The target is the very short patch repair endonuclease from Bradyrhizobium.

Target sequence: MAQVRSKNTTPEMAVRKAAHALGLRFRLHRKDLPGTPDLVFSSRRIALFVHGCFWHRHDCRRASMPASNVEYWTAKFDRNIRRDARAAVDLREVGWRCVRIWECEANDPRKLVRILRRKVVARSPKTR

Starting binder sequence: MYKELSKEEARSIVASVRKLERENGGMSFDDAVSIVAKRMNKGKLSPMDIYDSLYKVLLGEYD

Here is the predicted structure of the unmutated complex.
């Protein structure tokens, strides 16, 4: 099986399973959208990103700051956050909403379903 | 790691960045963020504080 090192992670698979169980239709990894969202709900115009807690700096146990090489790690984290913000702005400009699910949230099936219902199922596409 | 802002402050930041971009058609997103950072909190808000706040707002935290 071909491996996409930043895609098809265990948290991503959990989100796919939960979305499928909720009856949501989605596409994967559309490169034609800013930021290459992990899941795309086209009818709702929602782009969903599944973020690793460490690399995307979730305020949780998985994202502790490394004890050494602080300047090196800070630069990497800042680059990720700037890139995430840019992608979100670009998506908004073309009429898409962004949703983020953290890996720690994806690891709890009940919590994951609640989040998807609130952030994806409950949201209707806005008309102008 | 970044300064914590209220949702209201973050939404004001988003509005300011968008306004700068609209009023200055040649201005890049990064330039607009830098300007807002210098204006806010007596110039003590870094560009990274702005990026972080902007991202949280655009993620639909206000929906």
């Amino acid at each position: 099986m071909a491996q996409v090192r930043s895609k098809n992670t265990t948290p991503e698979m959990a989100v796919r399973k939960a979305a499928h169980a909720l009856g949501l239709r989605f596409r994967l990894h559309r490169k034609d959208l800013p930021g290459t969202p992990d899941l795309v709900f086209s009818s709702r115009r929602i782009a969903l990103f599944v973020h690793g807690c460490f690399w995307h700096r979730h305020d949780c146990r998985r994202a502790s700051m490394p004890a050494s090489n602080v300047e090196y790690w800070t630069a990497k984290f800042d680059r990720n956050i700037r890139r995430d913000a840019r992608a979100a702005v670009d998506l908004r400009e073309v009429g898409w909403r962004c949703v983020r699910i953290w890996e720690c949230e994806a690891n709890d099936p009940r919590k994951l379903v609640r989040i998807l219902r609130r952030k994806v199922v409950a949201r209707s596409p806005k008309t102008r | 790691m970044y300064k914590e802002l209220s949702k209201e402050e973050a939404r004001s930041i988003v509005a300011s960045v968008r306004k700068l971009e609209r009023e200055n058609g040649g201005m890049s997103f990064d330039d607009a963020v830098s300007i807002v950072a210098k204006r806010m909190n007596k110039g003590k808000l870094s560009p990274m504080d702005i990026y972080d706040s902007l991202y949280k707002v655009l993620l639909g935290e206000y929906d």

All structures and effects on binding described here were computed by a prediction model, not measured in a laboratory.

## Variant 1: Asp30 to serine

With serine in place of Asp30, predicted binding got worse. The aspartate, in the binder's second helix, lay at the fringe of target Arg82 and Arg86. The variant could not be placed reliably on the target, so lost charge attraction is only a possible explanation.

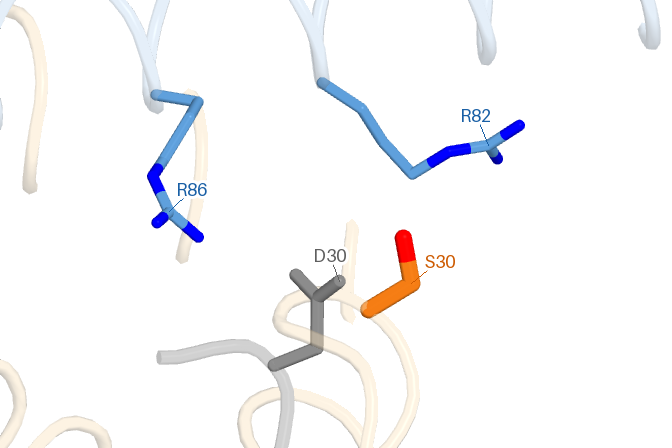
Serine (orange) in place of binder Asp30 (gray), with target Arg82 and Arg86 (blue). Dashes in these pictures mark polar contacts in a single prediction; the discussion ignores those that don't recur across predictions.

## Variant 2: Asp30 to tyrosine

Tyrosine in place of Asp30 sharply reduced predicted affinity. No dependable complex emerged, but tyrosine may have compounded the loss of charge with excess bulk. Asp30 stayed.

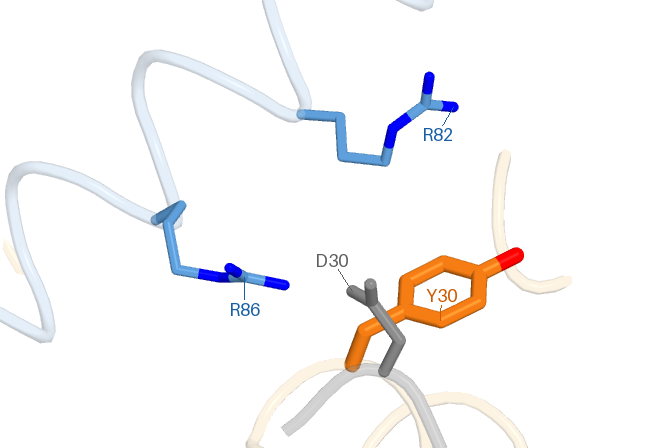
Tyrosine in place of Asp30, overlaid on the earlier pose, with target Arg82 and Arg86.

## Variant 3: Gly60 to tryptophan

For tryptophan in place of Gly60, the prediction was that binding deteriorated. This loop glycine only grazed target Arg123, and the variant's placement was uncertain. The loop may need glycine's flexibility.

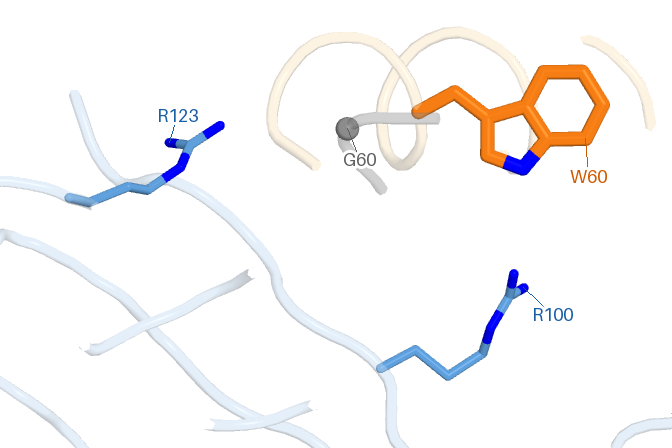
Tryptophan in place of Gly60, with target Arg100 and Arg123.

## Variant 4: Leu58 to glutamine

On this prediction, glutamine in place of Leu58 made binding essentially no different. The third-helix leucine rested against target Ala88, Val89 and Arg92. Glutamine kept the Ala88 and Arg92 contacts, which apparently sufficed, but was not adopted.

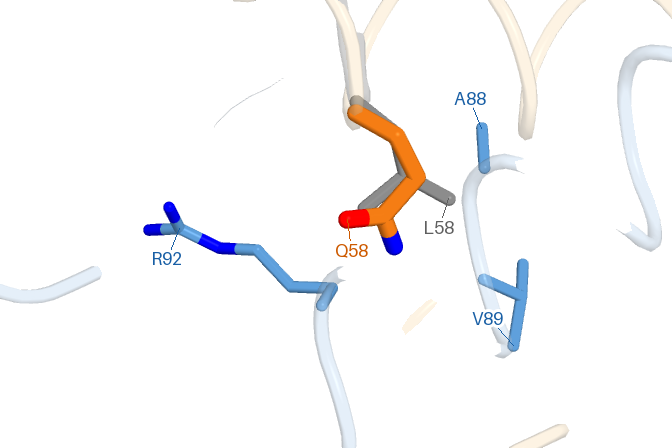
Glutamine in place of Leu58, with target Ala88, Val89 and Arg92.

## Variant 5: Met48 to aspartate

With aspartate in place of Met48, modelled binding got much worse. The methionine, in the third helix, lay against target Asp78 and Ile81. The variant had no reliable pose, but a short acid would plausibly lose that packing and repel Asp78.

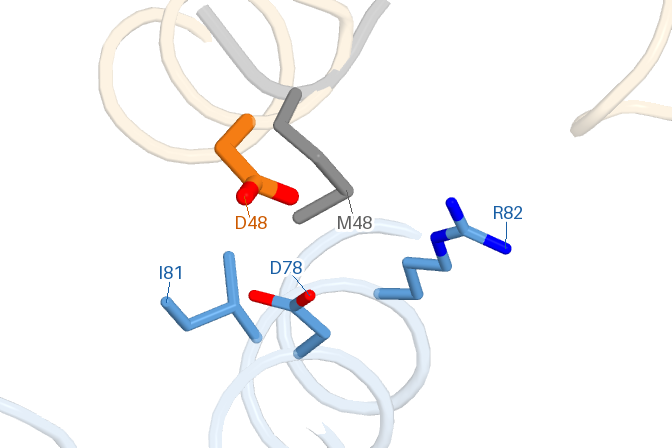
Aspartate in place of Met48, with target Asp78, Ile81 and Arg82.

## Variant 6: Met48 to tyrosine

Tyrosine in place of Met48 reduced predicted affinity. The complex was again uncertain; a rigid ring may fit against target Ile81 less well than flexible methionine.

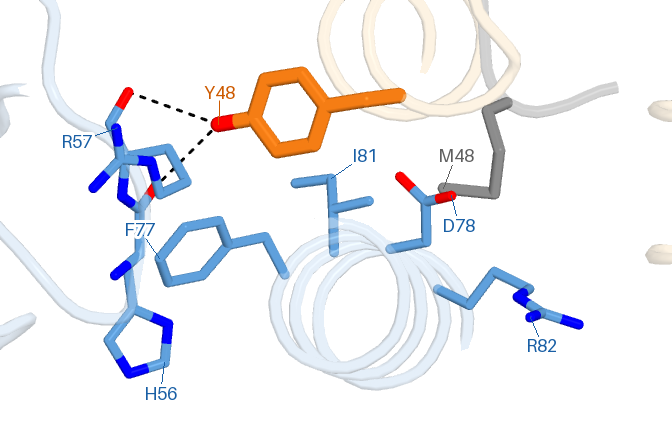
Tyrosine in place of Met48, with target residues including Asp78, Ile81 and Arg82.

## Variant 7: Leu54 to alanine

For alanine in place of Leu54, the computed result was that binding deteriorated. This third-helix leucine met target Val89. Alanine is probably too short to do so, although no trustworthy pose was available to confirm this.

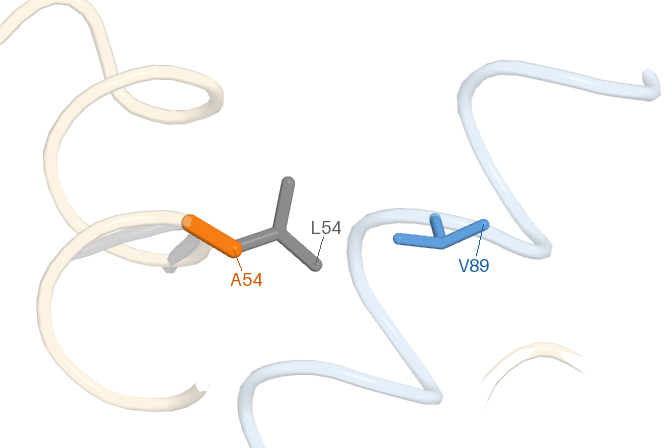
Alanine in place of Leu54, with target Val89.

## Variant 8: Tyr51 to glutamine

By prediction, glutamine in place of Tyr51 made binding far weaker. The tyrosine reached from the third helix to target Arg82 and Ala85. The variant's position was unresolved, but glutamine lacks the ring's broad packing surface. The starting sequence remained the best design so far.

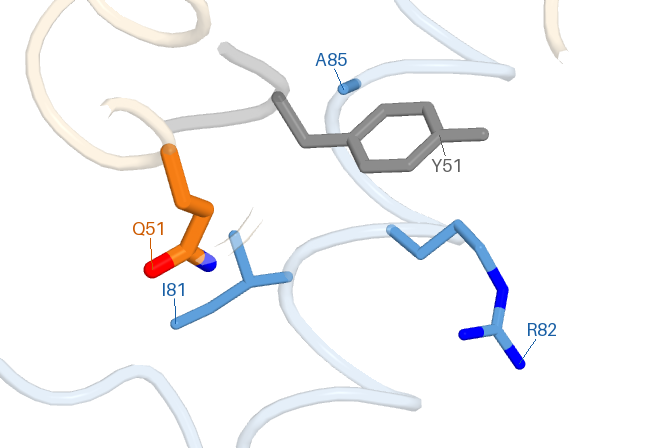
Glutamine in place of Tyr51, overlaid on the earlier pose, with target Ile81, Arg82 and Ala85.

## Variant 9: Phe29 to leucine

With leucine in place of Phe29, predicted binding got much better. The second-helix phenylalanine had touched target Arg86 and Val89. Leucine kept only Arg86, while binder Met1 gained contact with target Arg57. A smaller hydrophobic side chain may have let the binder seat better. The mutation was carried forward.

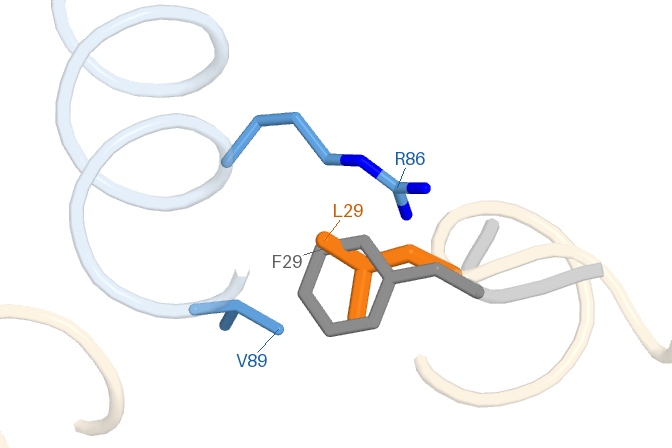
Leucine in place of Phe29, with target Arg86 and Val89.

## Variant 10: Met48 to glutamine

Glutamine in place of Met48 greatly reduced predicted affinity relative to the Leu29 design. Methionine had spanned target Asp78, Ile81 and Arg82, whereas glutamine met only Asp78. Their similar lengths suggest that methionine's nonpolar character mattered.

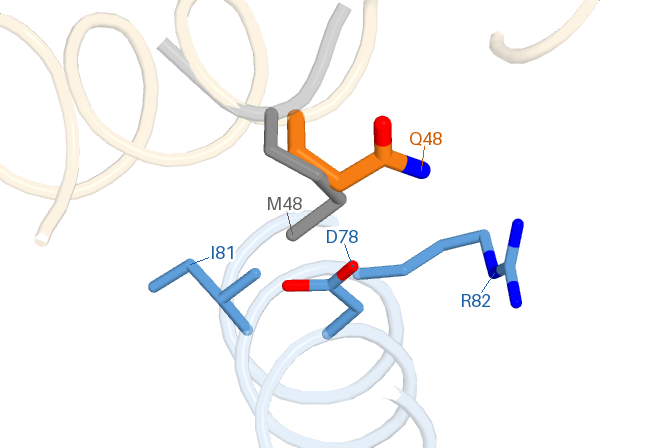
Glutamine in place of Met48, with target Asp78, Ile81 and Arg82.

## Variant 11: Leu29 to glutamate

For glutamate in place of Leu29, the prediction was that binding deteriorated severely. Leucine had leaned on target Arg86. Although glutamate could in principle pair with arginine, no convincing complex formed, suggesting that this position needs hydrophobic packing.

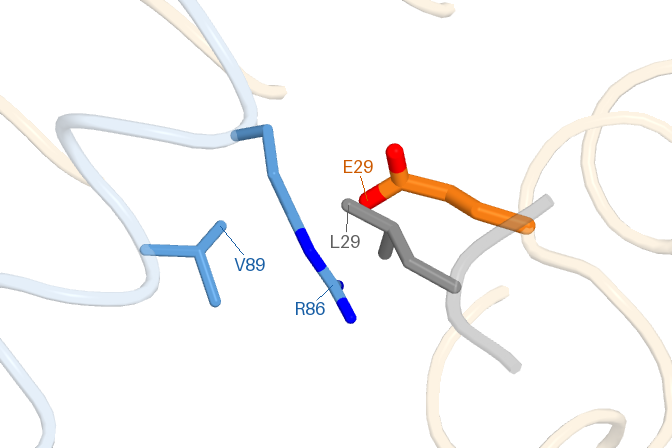
Glutamate in place of Leu29, with target Arg86 and Val89.

## Variant 12: Asp52 to valine

As modelled, valine in place of Asp52 left binding about the same. Valine packed against target Ile81, which the third-helix aspartate had only skimmed, but binder Met1 lost target Arg57. These changes may have cancelled out, and Asp52 stayed.

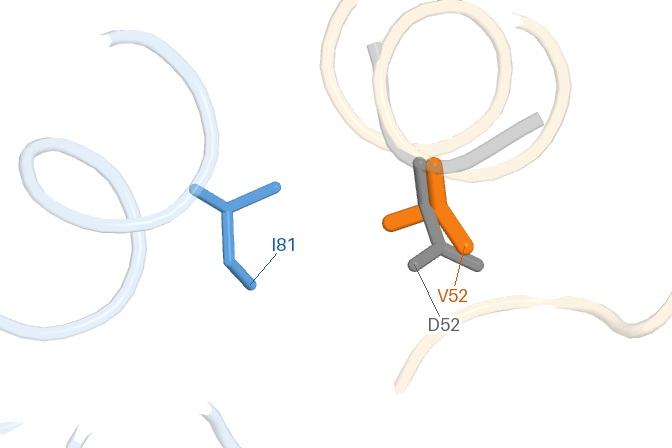
Valine in place of Asp52, with target Ile81.

## Variant 13: Asp63 to tryptophan

With tryptophan in place of Asp63, predicted binding got much worse. Either residue at the binder's C-terminus only brushed target Arg123, so the contacts do not explain the loss. Charge may matter, since Asp63 formed a salt bridge with Arg123 in the starting design.

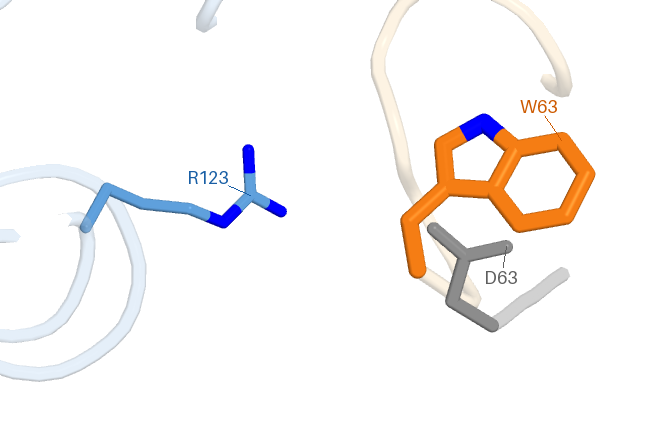
Tryptophan in place of Asp63, with target Arg123.

## Variant 14: Met1 to glutamine

Glutamine in place of Met1 was roughly neutral for predicted affinity. Methionine had contacted target Arg57, Met65, Thr74 and Phe77, while glutamine scarcely reached Arg57. These contacts from the binder's terminal loop apparently contributed little. Met1 was retained.

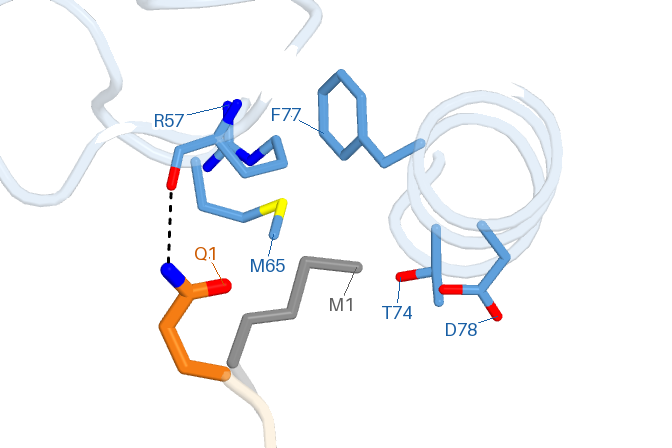
Glutamine in place of Met1, with target residues including Arg57, Met65, Thr74 and Phe77.

## Variant 15: Leu54 to tryptophan

For tryptophan in place of Leu54, the computed result was that binding deteriorated steeply. Both residues met target Val89, leaving the loss unexplained by contacts. Together with the alanine variant, this suggested a preference for intermediate size.

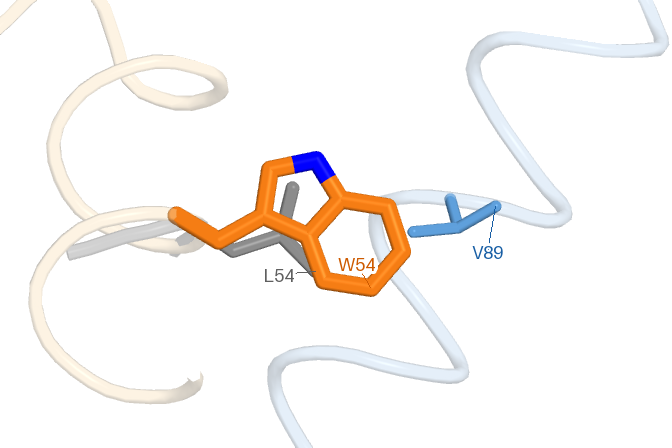
Tryptophan in place of Leu54, with target Val89.

## Variant 16: Glu61 to aspartate

On this prediction, aspartate in place of Glu61 made binding stronger. The shorter loop residue preserved the salt bridge with target Arg100. Elsewhere, binder Tyr55 traded target Ala85 for Trp102, and binder Met1 and Leu54 lost target Met65 and Val89, respectively. The shorter acid may have held the loop more favorably. Asp61 joined Leu29 in the best design so far.

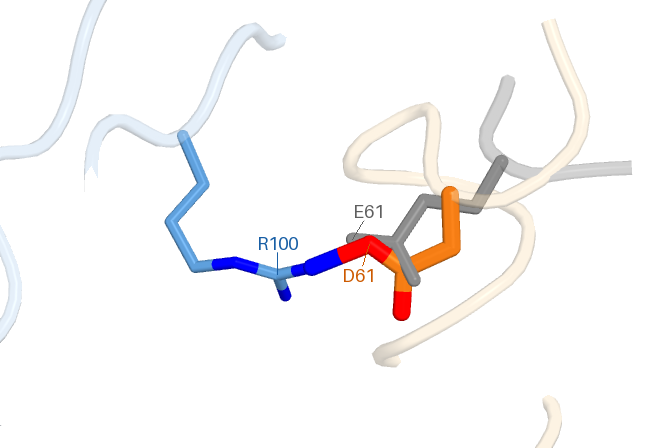
Aspartate in place of Glu61, with target Arg100.

## Variant 17: Asp52 to tyrosine

With tyrosine in place of Asp52, predicted binding stayed about where it was. Like aspartate, tyrosine hardly reached target Ile81, and it only grazed target Arg57. Binder Tyr55 moved its hydrogen bond from target His51 to the His56 backbone without evident benefit. The mutation was set aside.

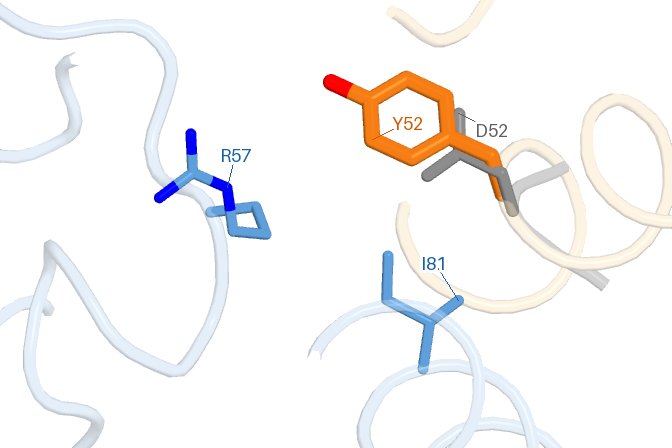
Tyrosine in place of Asp52, with target Arg57 and Ile81.

## Variant 18: Glu21 to leucine

Leucine in place of Glu21 enhanced predicted affinity. The first-helix glutamate had sat near target Glu93, another negative charge. Leucine made only glancing contact with target Val89, so relief of repulsion is a likely explanation. Binder Leu54 also regained target Val89, and binder Leu59 reached target Phe49. The mutation was carried forward.

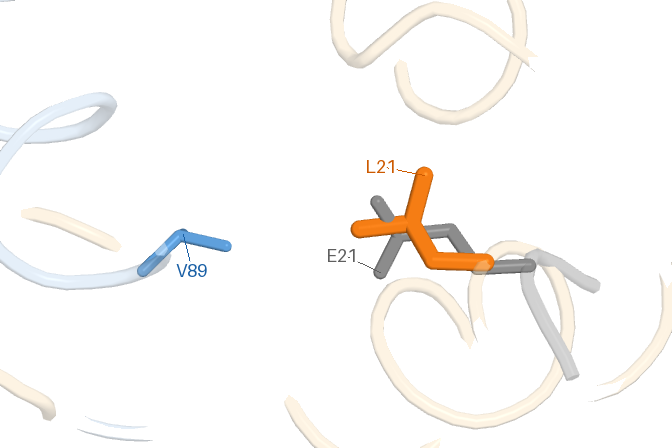
Leucine in place of Glu21, with target Val89.

## Variant 19: Leu59 to phenylalanine

For phenylalanine in place of Leu59, the prediction was that binding held steady. The third-helix leucine nestled among target Phe49, Ala88, Cys98 and Arg100. Phenylalanine added target His51 and Asp84 but lost the backbone hydrogen bond with Arg100, perhaps an even exchange. Leu59 stayed.

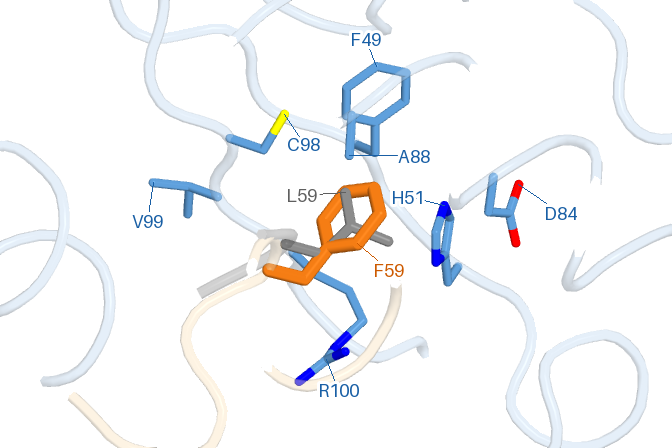
Phenylalanine in place of Leu59, with target residues including Phe49, His51, Asp84 and Arg100.

## The resulting design

The best design overall carried leucine in place of Glu21, leucine in place of Phe29 and aspartate in place of Glu61. It was predicted to bind far better than the starting design, with a confidently modelled interface.

Final binder sequence: MYKELSKEEARSIVASVRKLLRENGGMSLDDAVSIVAKRMNKGKLSPMDIYDSLYKVLLGDYD

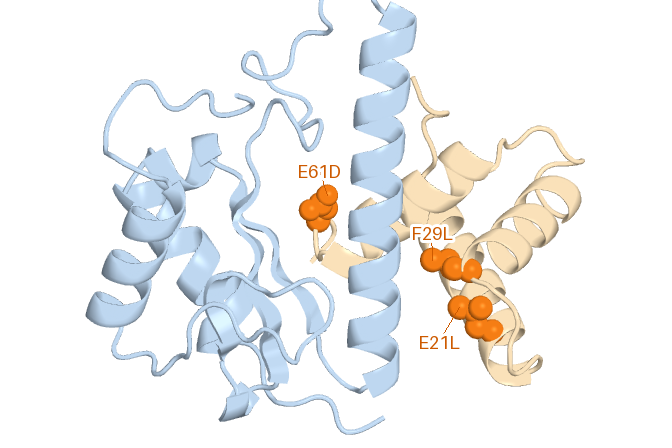
The final complex, with the target pale blue, the binder pale orange and the side chains that differ from the start as orange spheres.

## What the target asks of a binder

The predictions favored packing along the target helix that bears Asp78 through Glu93, supplied by binder Leu29, flexible Met48, aromatic Tyr51 and medium-sized Leu54. Binder Tyr55 and Leu59 extended the interface to the target's strands, although Tyr55 was never varied and position 59 also accepted phenylalanine.

Around this core, they favored complementary charge. In the final model, binder Asp30, Asp61 and Asp63 formed salt bridges with target Arg86, Arg100 and Arg123, respectively, while uncharged Leu21 replaced an acid near target Glu93.

Binder positions 1, 52 and 58 tolerated the mutations tried. The predictions disfavored polar replacements at 29, 48 and 51, aromatic rings at 29, 48, 54 and 60, shortening Leu54 to alanine, and giving up the acids at 30 and 63.